# Stepwise substitution of a nanobody against the HigB-1 toxin of *Neisseria zoodegmatis*

The target was the plasmid maintenance system killer protein toxin HigB-1 from *Neisseria zoodegmatis*, possibly a single domain of it.

Target sequence: MIKSFKHKGLAIFFETGNKAGIQANHAEKLKLQLSALNRATSPRDVNAPGWQLHQLSGNLKDHWSIKVNGNWRITFRFNGNDVEVVDYQDYH

Starting nanobody, numbered sequentially along the chain: QVQLQESGGGTVQPGGSLKLSCSAAPELYRSLRTMGWFRQAPGQEREFVAGIVLLYGADYYADSVKGRFTISRDNAMNAVYLQMNSVKAEDTAVYYCAARPERGDFTTAEDIKYWGQGTQVTVSS

Structure prediction before any mutation:
């Protein structure tokens, strides 16, 4: 279950459907990816085709990344069966 | 039965500030996902002012109040607050605390499950 967001606009989109804080053309994919993250109990549960799941390195080695569109990614970490610090950013 | 209790309404000069409070019984607060504020001027429908997702602390606003009003929550006090700054005559209304236990659109009055009784805010010189 998603327990926290780092990205406020993504949290509002997840909770209400309000797109003001996200890229509007990402809305359908973000809805699928956030729904999957909310049900996920491990990183394997979000290893869908085209999502390019991979683990981050350095200070973020406990964090994972999945691709939204273009250079945009969702990052997150697991704490037990829960997902935390969900972020959404343009990686170039 | 009073499920949501507003306080803090009153008269304020244009450009002034006012802080509204809304508290819920602990058991009710624990069941809520979103709390916020609507307002109603005479002859108008209730309109969305501000909302906050309690679990995430994510706040959002109507365009007419962005940059002037701030919503916050205190989970220990089972309460939300509306800090109203730089108030205008158009902010004169009855302000209602609103709450919703399910995910969804908080900006539509028909989707709100719990209402307070309202508190009057009057902006007058």
């Amino acid at each position: 279950m998603i327990k926290s967001f780092k990205h406020k606009g993504l949290a509002i989109f997840f909770e209400t459907g309000n797109k003001a804080g996200i890229q509007a053309n990402h809305a359908e994919k973000l809805k699928l990816q956030l729904s999957a993250l909310n049900r996920a109990t491990s990183p394997r549960d979000v290893n869908a085709p085209g999502w390019q799941l991979h683990q981050l390195s350095g200070n973020l080695k406990d964090h994972w990344s999945i691709k939204v569109n273009g250079n945009w990614r969702i990052t997150f970490r697991f704490n037990g069966n829960d997902v935390e610090v969900v972020d959404y950013q343009d990686y170039h | 039965q009073v499920q949501l209790q507003e306080s803090g309404g009153g008269t304020v000069q244009p450009g002034g500030s006012l802080k509204l409070s809304c508290s819920a019984a602990p058991e009710l607060y624990r069941s809520l996902r979103t709390m916020g504020w609507f307002r109603q001027a005479p002859g108008q429908e209730r309109e969305f002012v501000a909302g906050i997702v309690l679990l995430y602390g994510a706040d959002y606003y109507a365009d007419s109040v962005k940059g002037r009003f701030t919503i916050s929550r205190d989970n220990a006090m089972n309460a939300v607050y509306l800090q109203m700054n730089s108030v205008k005559a158009e902010d004169t209304a009855v302000y209602y605390c609103a709450a919703r236990p399910e995910r969804g659109d908080f900006t539509t009055a028909e989707d709100i499950k719990y209402w307070g009784q309202g508190t009057q805010v009057t902006v007058s010189s």

Nothing here was measured at the bench: the structures and the effects on binding are all computational predictions.

1. The first step combined R33→M in CDR1 with V53→I in CDR2. It would seem, from the prediction, that this pair left affinity for the target much lower, and the starting design remained the current lead. In that design the binder's R33 formed a salt bridge with the target's E15, and V53 rested against the same glutamate. With M33 and I53 the model settled on no reliable placement. Methionine carries no charge, so the loss of the salt bridge probably contributed, though the two substitutions were not separated.

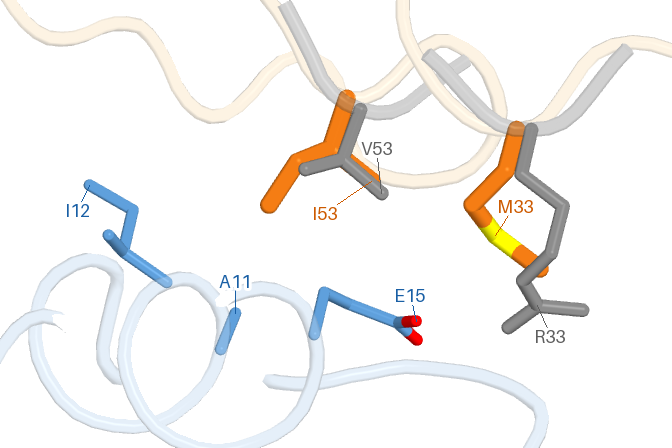
Close-up of R33→M and V53→I with the target's A11, I12 and E15; the old side chains are gray, the new ones orange and the target's residues blue. In every panel, a dashed line is a polar contact in that particular model; some don't hold up in repeat predictions, and the text doesn't count them.

2. The second step paired V53→Y with Y56→I, both in CDR2. The variant was a drop, predicted to bind the target far worse, and it was set aside. Y56 of the current lead had lain across the target's I2, K3, S4, F5 and A11, its side chain hydrogen-bonded to the backbone of I2, while V53 touched E15. No trustworthy pose was found for the variant. Isoleucine is greasy but has no hydroxyl, so it could not have replaced that hydrogen bond, which may be part of the reason.

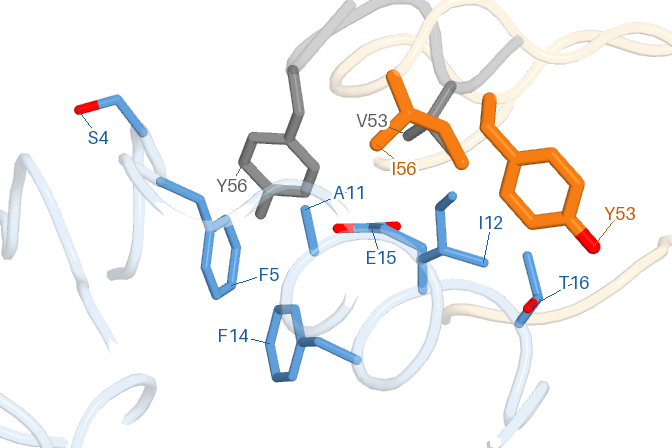
Close-up of V53→Y and Y56→I with the target's S4, F5, A11, I12, F14, E15 and T16.

3. The third step joined A58→I in CDR2 to G104→K in CDR3. The binder bearing both was predicted to underperform the current lead, by a plain margin rather than a large one, and was not kept. A58 had sat against the target's I12, and G104 had paired backbone to backbone with E15. Neither contact could be read with confidence in the variant. Both new side chains are much larger than the ones they replaced, and crowding is a plausible cause.

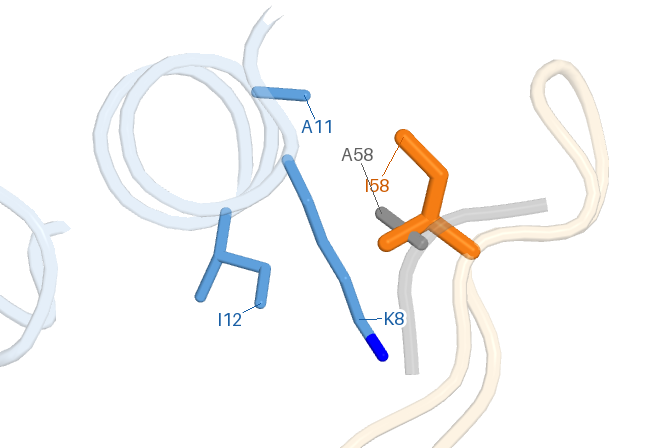
Close-up of A58→I with the target's K8, A11 and I12.

4. The fourth step brought together Y29→F in CDR1 and T107→E in CDR3. With these substitutions the binder was predicted to hold the target more tightly, and it became the current lead. Position 29 had no lasting contact with the target before or after the change. T107 had none either, but E107 gained a hydrogen bond to the target's N18. That new polar contact is the likelier source of the gain, since glutamate is longer than threonine and can bond with an asparagine, but Y29→F was never tested alone.

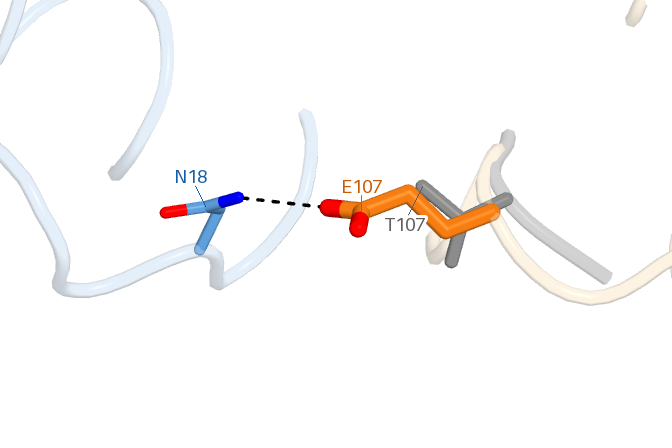
Close-up of T107→E with the target's N18.

5. The fifth step combined Y56→A in CDR2 with R103→Y in CDR3. The complex between the target and this variant was predicted to be far weaker than that of the current lead, which stood unchanged. Y56 had covered I2, K3, S4, F5, A11 and E15 of the target and bonded through its side chain to the backbone of I2; R103 had lain along F14 and E15. The variant gave no dependable pose. Alanine offers neither an aromatic ring nor a hydroxyl, so much of the Y56 contact was presumably lost.

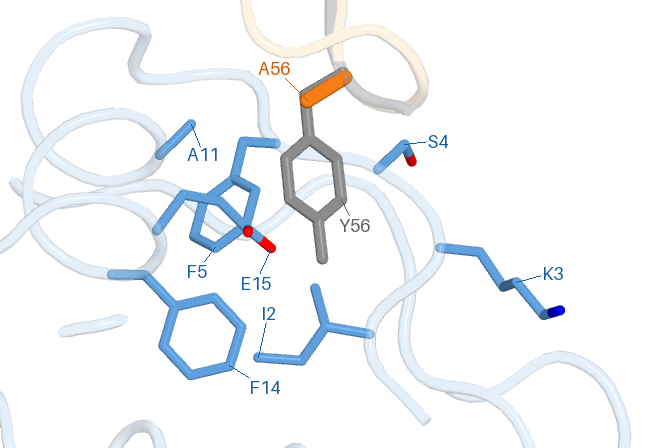
Close-up of Y56→A, laid onto the earlier design's pose, with the target's I2, K3, S4, F5, A11, F14 and E15.

6. The sixth step changed two CDR3 residues, E102→R and D105→N. According to the prediction, this variant bound the target better than the current lead, and it took over that role. E102 had made no steady contact, whereas R102 came just within reach of the target's E15. Position 105 grazed T16 both before and after. Elsewhere, R33 now lay against E15, while Y56 moved off it. Exchanging a negative charge for a positive one near an acidic residue may explain the gain, although D105→N also removed a negative charge.

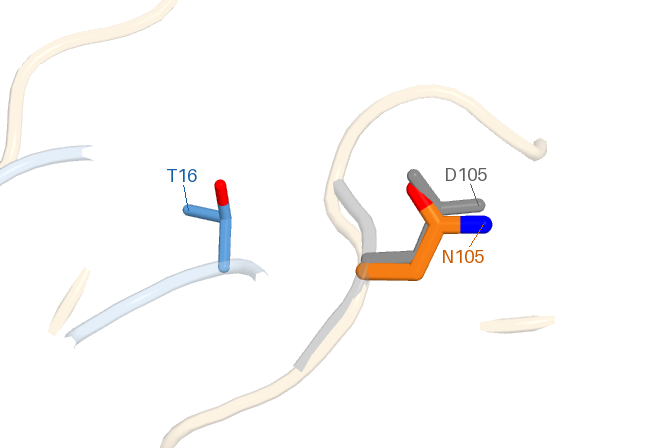
Close-up of D105→N with the target's T16.

7. The seventh step placed R103→Y beside G104→I in CDR3. It would seem, on the computed ranking, that the pair left affinity much lower, and the current lead was retained. R103 had touched F14 and E15 of the target, with its side chain hydrogen-bonded to the backbone of F14, and G104 had shared a backbone-to-backbone hydrogen bond with E15. Neither arrangement was recovered with any certainty. Tyrosine lacks arginine's positive charge, which would have suited the acidic E15; the bulk added at position 104 may also have counted.

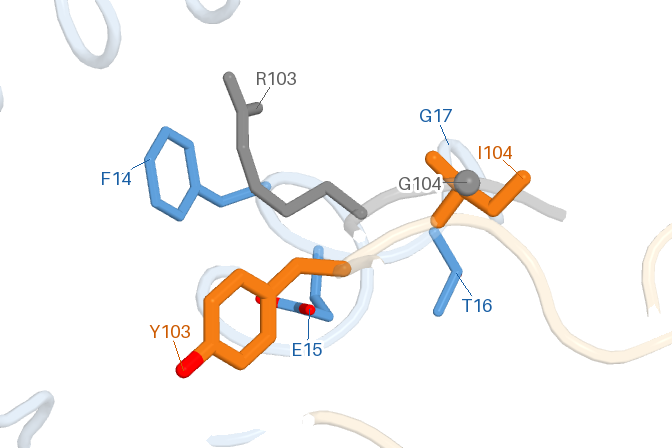
Close-up of R103→Y and G104→I, laid onto the earlier design's pose, with the target's F14, E15, T16 and G17.

8. The eighth step made the substitutions R102→E and E107→T, returning both CDR3 positions to their starting residues. The variant was a drop, with far worse binding predicted, and the arginine and glutamate stayed in the current lead. R102 had only skimmed the target's E15, while E107 had been hydrogen-bonded to N18. The variant's pose was too uncertain to show what replaced them. A glutamate at 102 would sit near another glutamate, an unfavorable pairing of like charges, but the share owed to each reversal is unknown.

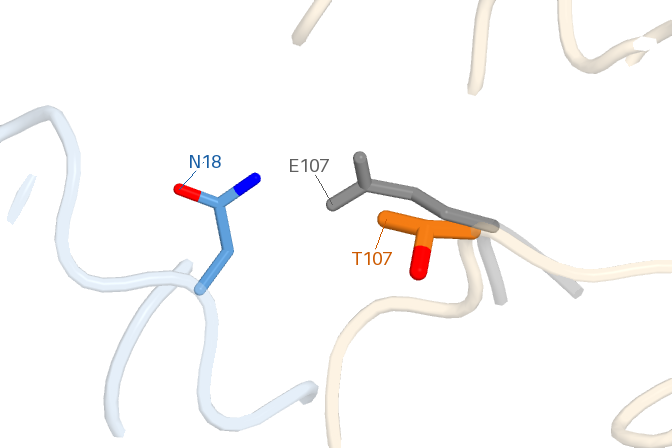
Close-up of E107→T, laid onto the earlier design's pose, with the target's N18.

9. The ninth step coupled G57→D in CDR2 with G104→R in CDR3. The binder bearing both was predicted to fall far short of the current lead and was discarded. G57 had touched nothing on the target consistently, whereas G104 had bonded to E15 through the backbones of both residues. The model could not place the variant convincingly. Arginine's positive charge might have been expected to suit E15, so the trouble at position 104 may have been its size.

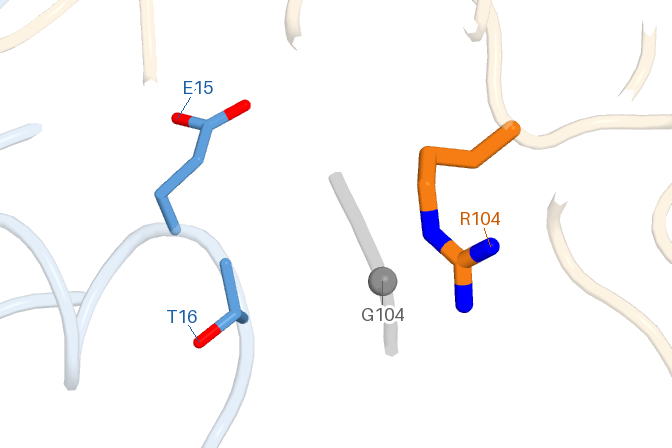
Close-up of G104→R, laid onto the earlier design's pose, with the target's E15 and T16.

10. The tenth step kept G57→D but paired it with G104→Q. With these substitutions the binder was expected to hold the target far less tightly, and the current lead was unchanged. Here the contacts could be read. Q104 preserved the backbone-to-backbone hydrogen bond with the target's E15, and D57 formed a new one from its own backbone to K8. However, the salt bridge between the binder's D59 and K8 disappeared. Losing that pairing of opposite charges probably cost more than the new bond returned, though the contacts do not fully account for so large a fall.

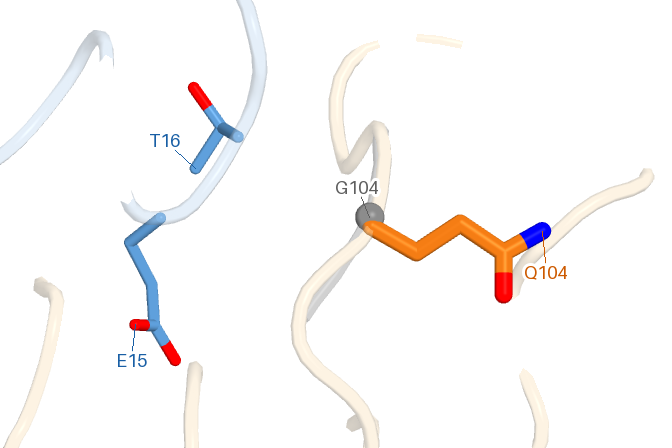
Close-up of G104→Q with the target's E15 and T16.

11. The eleventh step combined L55→D in CDR2 with N105→Y in CDR3. The complex between the target and this variant was predicted to be much weaker than that of the current lead, and neither substitution was carried forward. Both original residues were peripheral: L55 brushed I2 and K3 of the target, and N105 brushed T16. No firm pose emerged for the variant. Such light contacts do not explain a large loss, although tyrosine is far bulkier than asparagine and may have disturbed its surroundings.

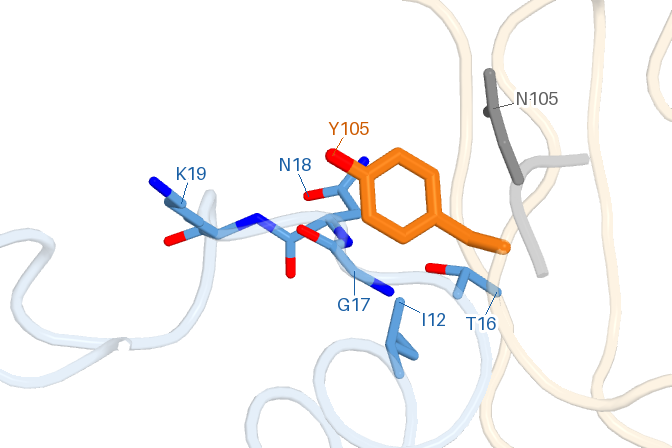
Close-up of N105→Y, laid onto the earlier design's pose, with the target's I12, T16, G17, N18 and K19.

12. The twelfth step brought in Y56→W in CDR2 and N105→Q in CDR3. According to the prediction, this variant bound the target far worse than the current lead, which was kept. Y56 now reached I2, K3, S4, F5, A11 and F14 of the target, and its side chain still bonded to the backbone of I2; N105 made only a marginal contact with T16. The modelled variant had no reliable placement. Tryptophan retains an aromatic surface but is larger and has no hydroxyl, so aromaticity alone was apparently not enough.

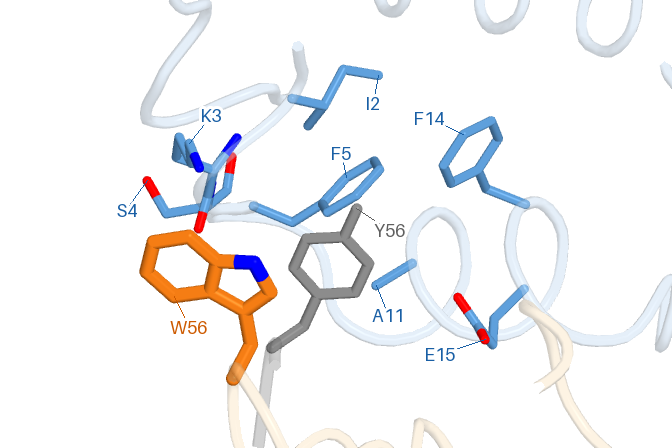
Close-up of Y56→W, laid onto the earlier design's pose, with the target's I2, K3, S4, F5, A11, F14 and E15.

13. The thirteenth step joined R33→G in CDR1 to Y60→R in CDR2. It would seem, from the modelled comparison, that the pair left affinity far lower, and it was rejected. R33 had both lain against the target's E15 and formed a salt bridge with it, while Y60 had rested on I12 and T16. Neither set of contacts could be confirmed afterward. Glycine has no side chain with which to answer the charge on E15, a likely part of the loss.

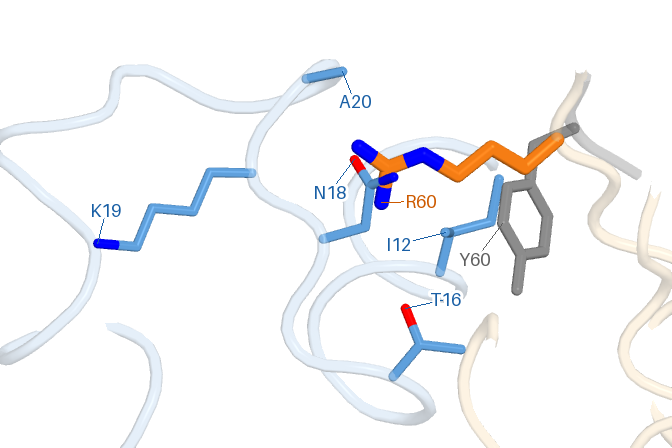
Close-up of Y60→R, laid onto the earlier design's pose, with the target's I12, T16, N18, K19 and A20.

14. The fourteenth step paired R33→E in CDR1 with D59→I in CDR2. The variant was a drop, predicted to bind the target far worse, and the current lead stood. Two salt bridges were at stake: R33 with the target's E15, and D59 with its K8. The variant yielded no pose that could be trusted. The new glutamate would face E15 with a like charge, and isoleucine has no charge to offer K8, so both changes plausibly hurt.

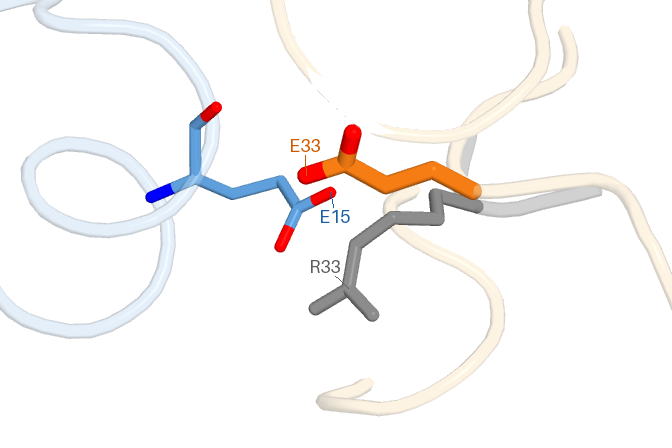
Close-up of R33→E, laid onto the earlier design's pose, with the target's E15.

15. The fifteenth step combined Y56→A in CDR2 with R103→N in CDR3. The binder bearing both was predicted to underperform the current lead by a wide margin and was dropped. Y56 had spanned I2, K3, S4, F5, A11 and F14 of the target, and R103 had touched F14 and E15; each side chain also bonded to a backbone, that of I2 and F14 respectively. The variant's contacts could not be established. Both replacements are much smaller, so lost contact surface is a reasonable inference.

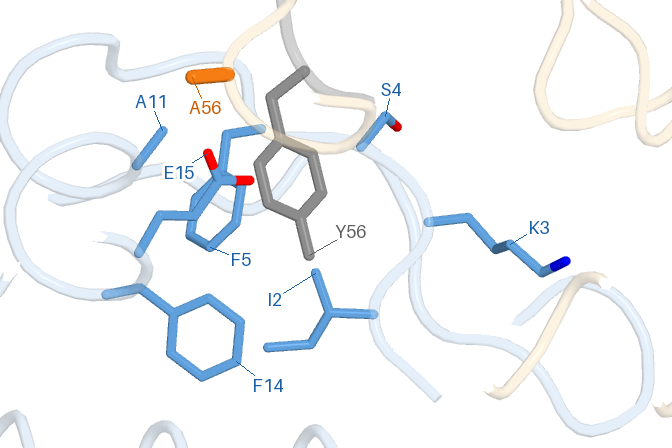
Close-up of Y56→A with the target's I2, K3, S4, F5, A11, F14 and E15.

16. The sixteenth step set R33→G in CDR1 alongside V53→F in CDR2. With these substitutions the binder was predicted to hold the target far less tightly, and the current lead was retained. R33 and V53 had both met the target's E15, the arginine through a salt bridge as well as close contact. The model offered no secure position for the variant. Glycine removes the positive charge that E15 had engaged, while the effect of the larger phenylalanine could not be told apart from it.

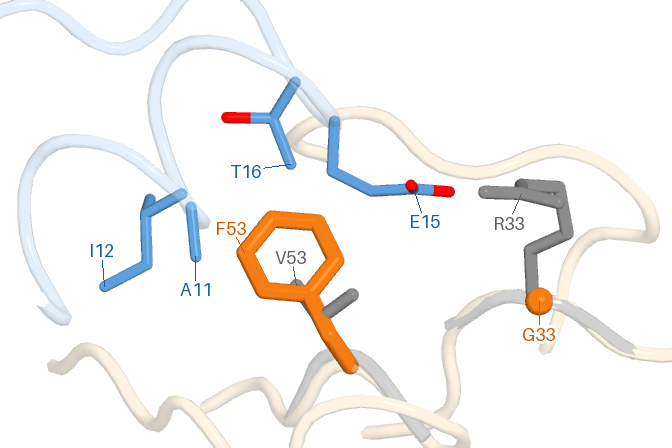
Close-up of R33→G and V53→F, laid onto the earlier design's pose, with the target's A11, I12, E15 and T16.

17. The seventeenth step combined R33→Y in CDR1 with A58→Y in CDR2. The complex between the target and this variant was predicted to be much weaker than that of the current lead, and the substitutions were not adopted. R33 had held E15 of the target by charge and contact, and A58 had nestled against I12. Neither interaction could be traced reliably in the variant. Tyrosine is neutral, so it could not restore the salt bridge, and at position 58 it is far larger than alanine.

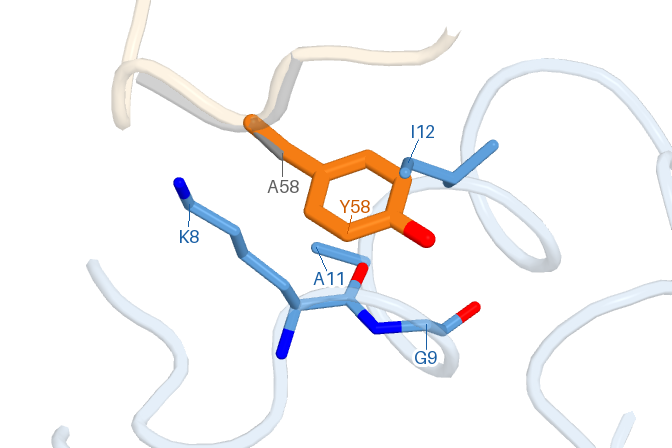
Close-up of A58→Y, laid onto the earlier design's pose, with the target's K8, G9, A11 and I12.

The best design overall was the one reached at step 6, which carried Y29→F, E102→R, D105→N and T107→E. It was predicted to bind far better than the starting nanobody, and its modelled interface was confident.

Final nanobody sequence: QVQLQESGGGTVQPGGSLKLSCSAAPELFRSLRTMGWFRQAPGQEREFVAGIVLLYGADYYADSVKGRFTISRDNAMNAVYLQMNSVKAEDTAVYYCAARPRRGNFETAEDIKYWGQGTQVTVSS

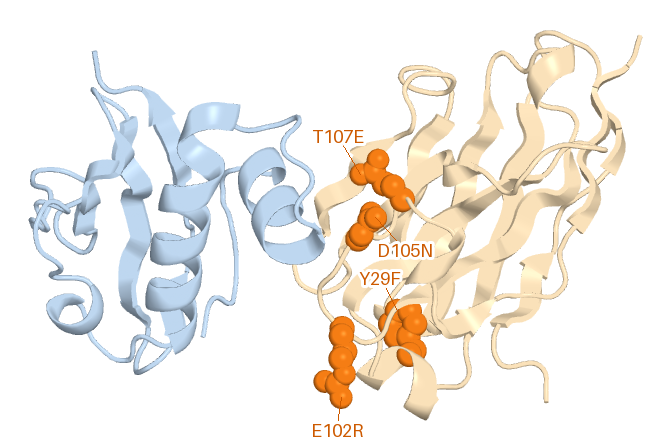
The whole final complex, with the target in pale blue, the binder in pale orange and the side chains that differ from the start shown as orange spheres.

**What this target wants from a binder**

The predictions favor a binder that matches the target's charges. Opposite E15 they favor arginine at position 33, where methionine, glycine, glutamate and tyrosine all appeared in losing variants, and at 103, where tyrosine and asparagine did. Arginine at 102 also seems helpful near E15. Opposite K8, an acidic residue at 59 is favored.

Position 56 carries the broadest contact, over I2, K3, S4, F5, A11 and F14. Tyrosine is favored there for its ring and hydroxyl together; isoleucine, alanine and tryptophan all came with large predicted losses. Tyrosine at 60 suits I12 and T16, and a glutamate at 107 appears useful for reaching N18.

Small residues are favored at 53, 58 and 104: valine, alanine and glycine. Every larger replacement tried there accompanied a loss, even when glutamine at 104 kept the backbone bond to E15. What to avoid, then, is neutral or acidic residues facing E15, loss of the acid facing K8, and added bulk at those three positions. Because every step changed two residues at once, these remain inferences about single positions, weakest for 53, 55, 57, 60 and 105.